Designing a minibinder for a resolvase HTH domain-containing protein

How does a small protein grip a surface crowded with charge? This site, on a resolvase HTH domain-containing protein from Streptosporangiaceae, is rich in arginine and lysine, with acidic and hydrophobic side chains scattered among them. Charged groups are comfortable in water, so a binder that covers them has to offer something in return.

The target sequence: MAGRRPKIDRVQLGRLVEAGWSVQELAERFGVSESGVLQAKRAAGLSKAMLDHSRAIPWRLRAEHRQSGPATNLRNLSAVAQGRKIPEEKLNTALRWARRLVDGGLDIAYRPEDGFCEITASEDSHIAALLADVRRVVEE

The starting design, a 68-residue minibinder: QGAGRGSPQFLRLRDVYWRRFLEGDDEDDETIANALAEALAAQYSDEQVAAMSSEELAALLEAEYARQ

Predicted structure:
């Protein structure tokens, strides 16, 4: 039964995950499949929660717009609003962008043919609501 | 069983992941999307996936992620 242990040392796995190693790098390092790495991270309690970004990005984005600046900022704000820690520089970038929109009386919208666009804010401003959610988390 | 990465159910499950759960700055997004879509495409036929809404498929992806 000694040979039934997972091939991945949990202590070393935790160190490499904390150091930012990708699933692909870990798979190569431990000589296992990427699925095996995902399962090992789950078993060790190292998996991140899968976050639902549909409230922050309620539009169906075309592939070419999914990693645009606005999409990235919205996902980062959404992650923080859901309690995930992100690098301070990414949070500051997203906050500066969102605050600039709110201060200018603007909101963010999306059209498939044009991508993200800035529009005049309404009483139901999307970016203002998201910014308020983020502030609730970071002020606690 | 048509569970390969070219199958219609794999491609649709992958697309639902990208639309709903993409982190954008996480190297692991592609790996996670492929692993989840492969696992579910082995469990569900093209007809079954085609009959499900995006919300239902997203729930399957979340449940599979929790399982892995």

The binder meets the target through helix 1, the loop after it, the start of helix 2 and the region around helix 4. Every structure and binding effect here is computed rather than measured. Each variant is built from and compared with the working design, meaning the best one so far.

1. Does R20E loosen the binder's hold on the target? Yes, the predicted hold is reduced. Binder Arg20, in helix 1, forms a salt bridge with target Asp52, rests against Ser54 and shares a backbone hydrogen bond with His53. With glutamate, the binder has no reliable modelled position, plausibly because one negative charge now faces another. The starting design stays.

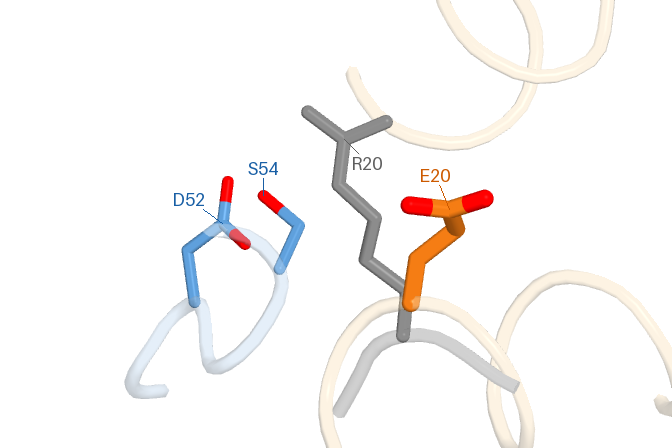
R20E laid onto the earlier design's pose, with the old side chain gray, the new one orange, and target Asp52 and Ser54 blue. The close-ups each come from a single predicted structure, whose polar contacts are dashed; a bond that most other predictions lack is treated as absent in the text.

2. So if I introduce E27Y+Y65Q, does binding go down? Yes, it is predicted to drop. The binder's loop residue Glu27 touches target Ser22 and sits near the like-charged Glu25. Binder Tyr65, in helix 4, lies against target Arg42 and Met50 and hydrogen-bonds to the Lys48 backbone. Losing that ring may be costly, but the variant cannot be placed with confidence, and neither mutation is tested alone.

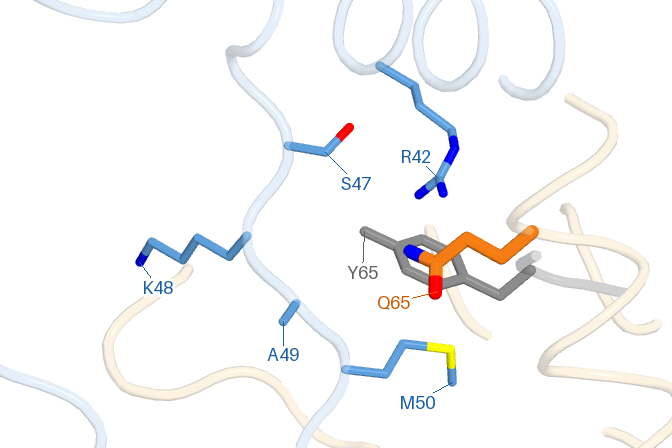
Y65Q beside target Arg42, Lys48 and Met50.

3. Does W18K+R20W bring stronger binding than the working design? No, computed binding weakens. In helix 1, Trp18 leans on target Arg66, and Arg20 pairs with target Asp52. Lysine could repel the arginine, while tryptophan cannot make the salt bridge. Either might be responsible, and no dependable model of the complex emerges.

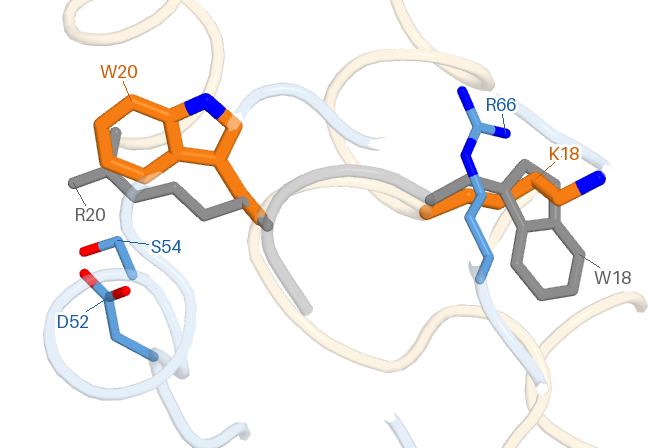
W18K+R20W laid onto the earlier design's pose, with target Asp52, Ser54 and Arg66.

4. Does R20P+A66L affect how the binder binds? It seems to: predicted binding weakens, and the binder's placement becomes uncertain. Ala66, in helix 4, only grazes target Arg42. Proline at position 20 removes the charge that pairs with target Asp52 and, lacking a backbone NH, may distort the helix. That makes it the likelier cause, though the pair leaves this open.

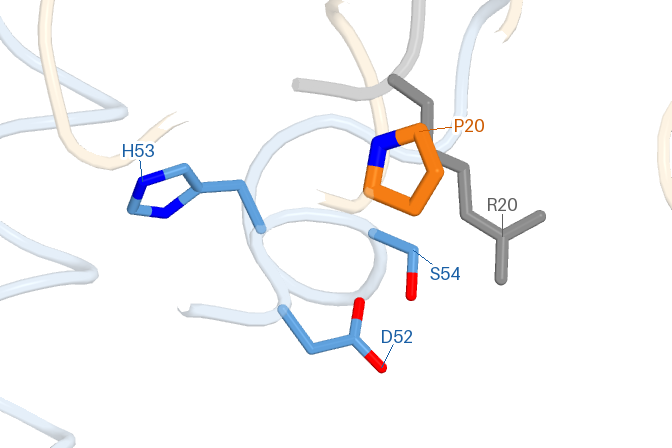
R20P beside target Asp52, His53 and Ser54.

5. Would F21I+D25K be a gain or a loss for binding? A predicted loss. Binder Phe21, at the end of helix 1, covers target Met50, Leu51 and Asp52, while the binder's loop residue Asp25 pairs with target Lys90. No trustworthy arrangement is found for the variant. Removing the broad ring and reversing the charge could each contribute.

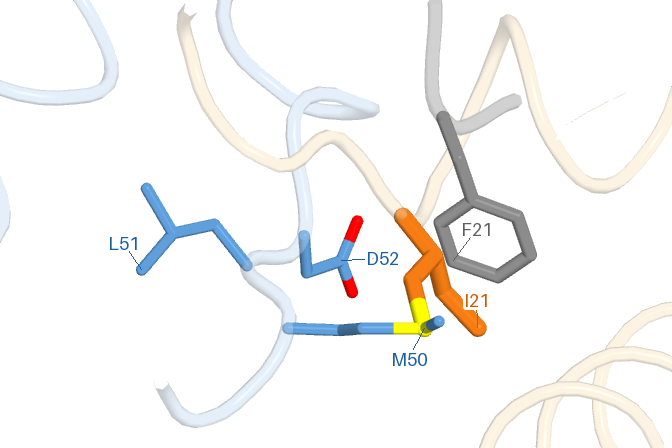
F21I beside target Met50, Leu51 and Asp52.

6. Does R20N reduce how well the binder holds on? Yes, the modelled hold is weaker, with no clear binding position. Asparagine is neutral and too short to mimic arginine's reach toward target Asp52 and Ser54. This suggests that avoiding repulsion is not enough here, and that arginine itself contributes. The starting design is still the working design.

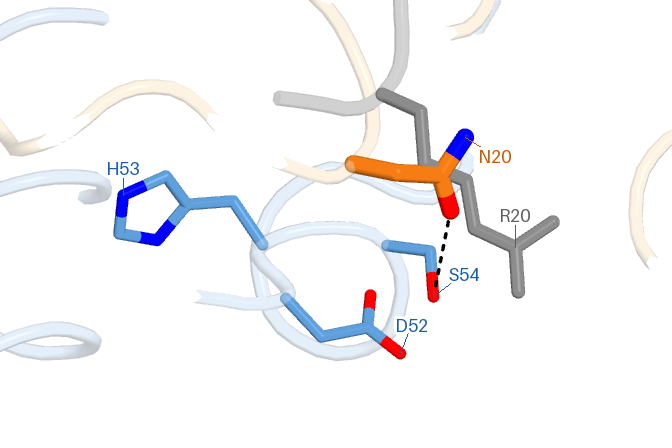
R20N beside target Asp52, His53 and Ser54.

7. If I introduce L22M, does binding go down? No, it is predicted to go up by a large margin. Leu22, just past helix 1, contacts target Arg66 and Arg75, with a backbone hydrogen bond to the latter. Met22 instead lies against target Arg66 and Gln67, and its flexible, unbranched chain may fit better among these long side chains. Elsewhere, binder Leu36 gains contact with target Met50, while binder Arg19 and Glu27 lose packing and Asp28 loses its salt bridge to target Lys41. L22M is carried forward.

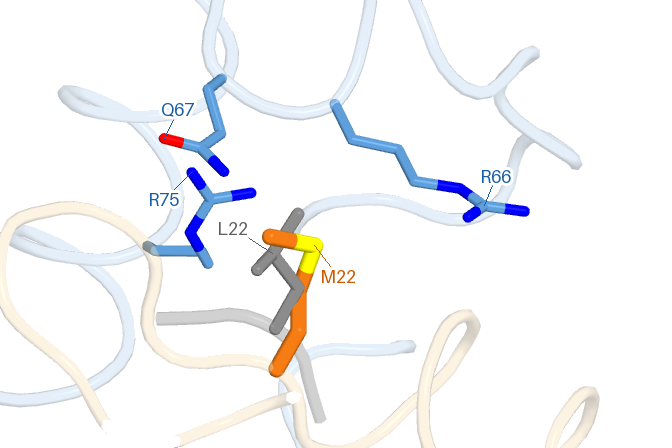
L22M among target Arg66, Gln67 and Arg75.

8. Does R19N+E62Q bring about stronger binding than the working design? Yes, stronger binding is predicted. Arg19, in helix 1, holds a positive charge near target Arg60, whereas Asn19 nestles against that arginine and hydrogen-bonds to the target's Leu61 backbone. In helix 4, Gln62 keeps glutamate's contact with target Met50 and adds a hydrogen bond to its backbone. Binder Asp28 also regains its salt bridge. Relief of repulsion is a reasonable explanation, but neither mutation can claim the credit alone. Both are kept.

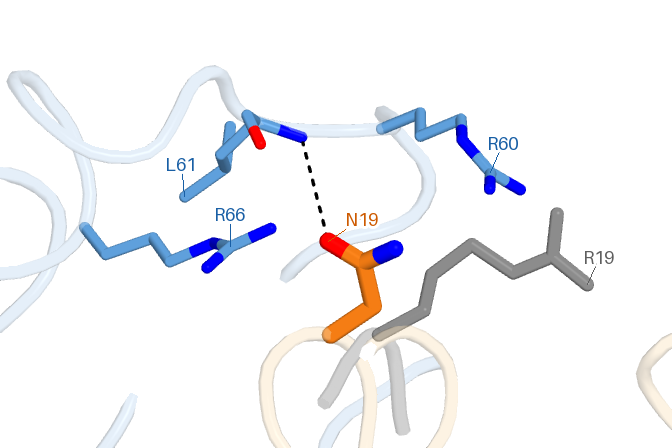
R19N beside target Arg60, Leu61 and Arg66.

9. Does Y65V make a difference to binding? It seems to: computed binding weakens. Valine still touches target Met50, and its backbone hydrogen-bonds to target Arg42, but tyrosine's bond to the Lys48 backbone is gone. This helix 4 position appears to want a longer side chain with a hydrogen-bond donor.

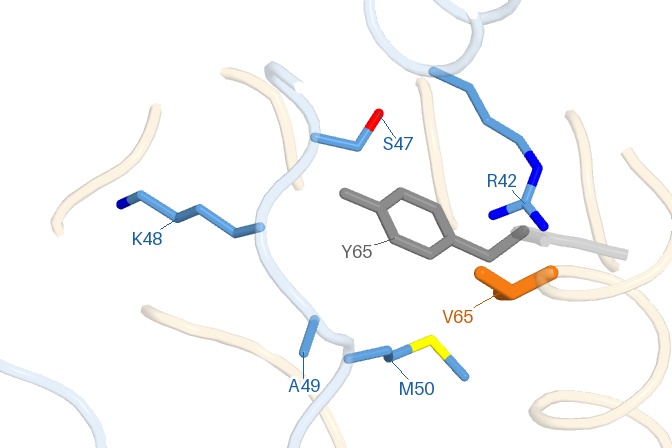
Y65V beside target Arg42, Lys48 and Met50.

10. Would E23G be a gain or a loss? A loss, by prediction. The binder's loop residue Glu23 hydrogen-bonds to target His53 and forms a salt bridge with Arg84, while glycine merely brushes His53. Binder Arg20 also loses packing against target Asp52. A new hydrogen bond from binder Asn19 to the target's Trp59 backbone apparently cannot compensate.

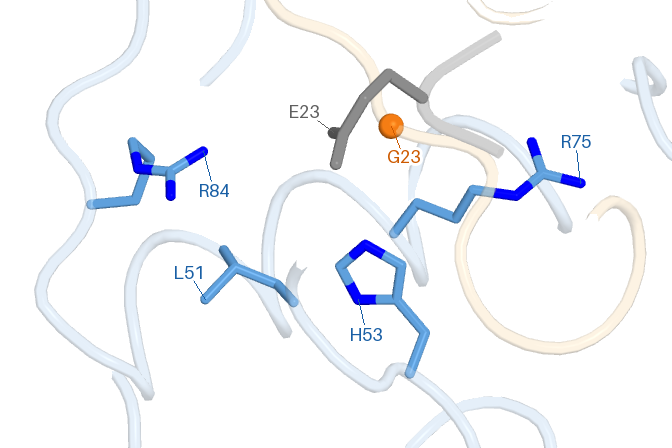
E23G near target His53, Arg75 and Arg84.

11. Does R20Y weaken the binder's grip? Yes, a weaker grip is expected. Tyrosine preserves the backbone hydrogen bond with target His53 and still rests on Ser54. It gives up the salt bridge and packing with Asp52, along with a hydrogen bond to Ser54. As with the other replacements here, the likely problem is the missing long, positively charged side chain.

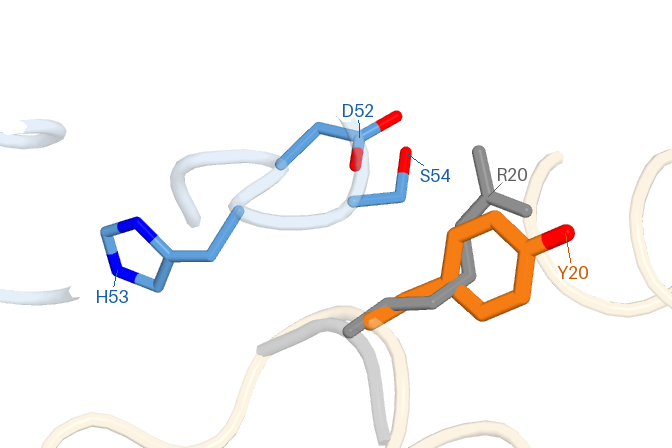
R20Y beside target Asp52, His53 and Ser54.

12. So if I put in Y65W, does binding fall? No, it holds about steady in the prediction. Tryptophan keeps the contact with target Met50 and the hydrogen bond to the Lys48 backbone, and it also reaches Leu38. Binder Asp28, however, loses its salt bridge to target Lys41. Either aromatic donor seems to serve, and the working design keeps Tyr65.

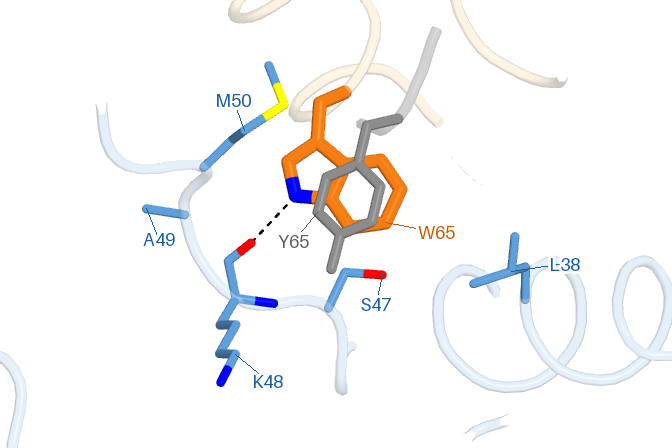
Y65W beside target Leu38, Lys48 and Met50.

13. Does E23Y give stronger binding than the working design? No, modelled binding weakens. Tyrosine lies against target Lys48 and Arg84 and hydrogen-bonds to the Ala49 backbone, but glutamate's links to His53 and to the charge of Arg84 disappear. With both glycine and tyrosine falling short, the carboxylate is probably what matters at this loop position.

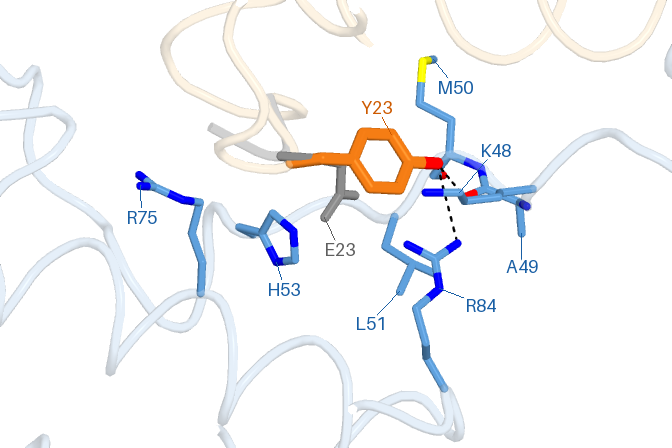
E23Y among target Lys48, Ala49, His53 and Arg84.

14. Does R12I affect how the binder binds the target? It doesn't appear to, as predicted binding is about the same. Neither arginine nor isoleucine makes a lasting target contact from this part of helix 1, which may explain why such different side chains are tolerated. Arg12 stays.

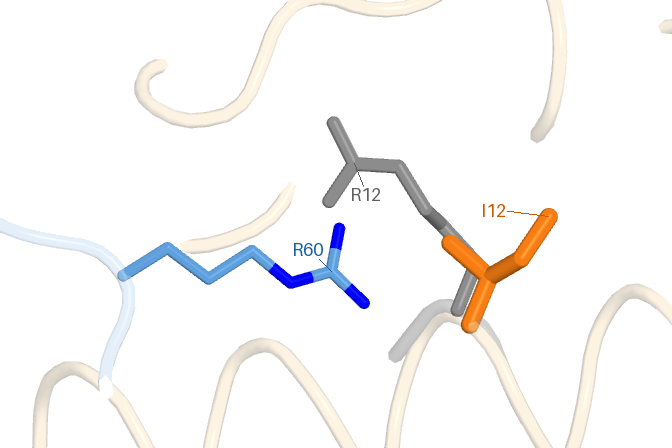
R12I near target Arg60.

15. Would D15W be a gain or a loss for binding? A computed loss. Asp15, in helix 1, forms salt bridges with target Arg60 and Arg66. Tryptophan only lies against Arg60. An aromatic ring can partner an arginine, but here that seems a poor trade for a negative charge serving both.

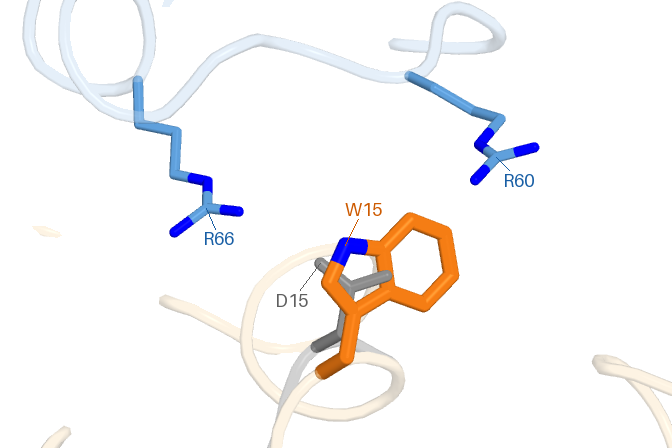
D15W beside target Arg60 and Arg66.

16. Does W18L reduce the binder's hold? No, the predicted hold becomes firmer. Leucine rests against target Arg66 from helix 1, as tryptophan does. Elsewhere, binder Asn19 gains a hydrogen bond to the target's Trp59 backbone, binder Leu36 loses touch with target Met50, and binder Arg14 comes near the like-charged Arg66. These mixed changes do not clearly explain the improvement. W18L joins the working design.

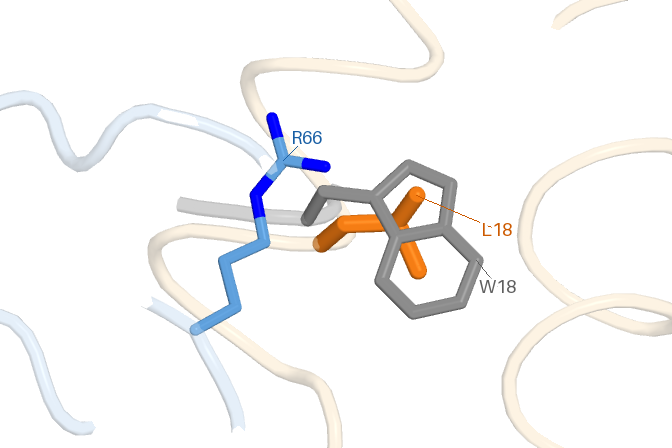
W18L beside target Arg66.

17. If I introduce G24D, does binding go down? No, it is predicted to stay about level. Gly24, in the binder's loop, makes a backbone hydrogen bond to target Gln67. Aspartate trades this for contact with target Thr72 and a salt bridge to Lys90, while binder Glu23 gains packing against target His53. The gains and the loss may cancel, and Gly24 is retained.

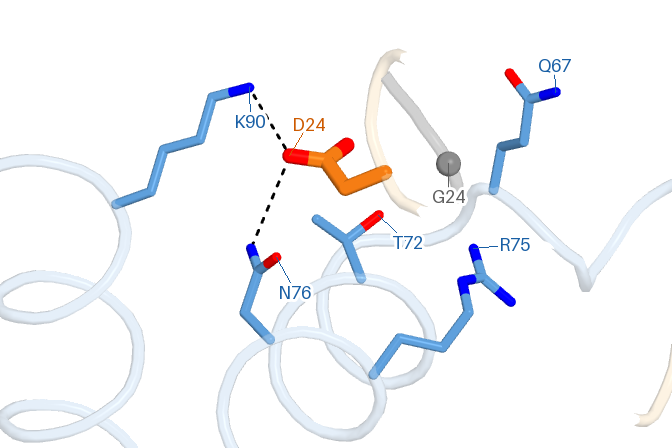
G24D among target Gln67, Thr72 and Lys90.

The best design overall carries W18L+R19N+L22M+E62Q. Its interface is modelled with confidence, and it is predicted to bind far better than the starting design.

Its sequence: QGAGRGSPQFLRLRDVYLNRFMEGDDEDDETIANALAEALAAQYSDEQVAAMSSEELAALLQAEYARQ

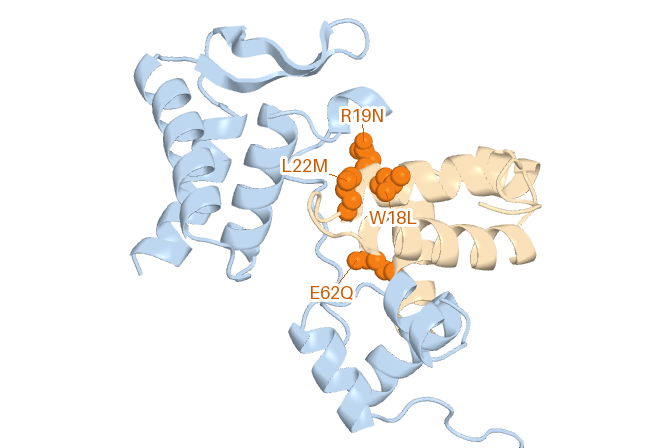
The whole final complex, with the target pale blue, the binder pale orange and the side chains that differ from the start as orange spheres.

What does this target want from a binder? The predictions favor charges matched to particular partners. Binder Asp15 faces target Arg60 and Arg66, and binder Glu23 faces target Arg84. Although the site is mostly positive, position 20 favors arginine, which pairs with target Asp52. Binder Asp25, Asp26 and Asp28 add salt bridges to target Lys90, Lys48 and Lys41 respectively, though none is tested alone.

Around target Arg66, the predictions favor aliphatic packing, with leucine at binder position 18 and especially methionine at 22. Around target Met50, they favor an aromatic hydrogen-bond donor at binder position 65, either tyrosine or tryptophan. The binder's Phe21 and its neutral amides, Asn19 and Gln62, are also preferred, on the evidence of paired mutations only.

The changes to avoid, by these predictions, are replacing binder Arg20, removing the acid at 15 or 23, and shrinking 65 to valine. Added bulk does not appear to make up for a well-placed salt bridge at this site.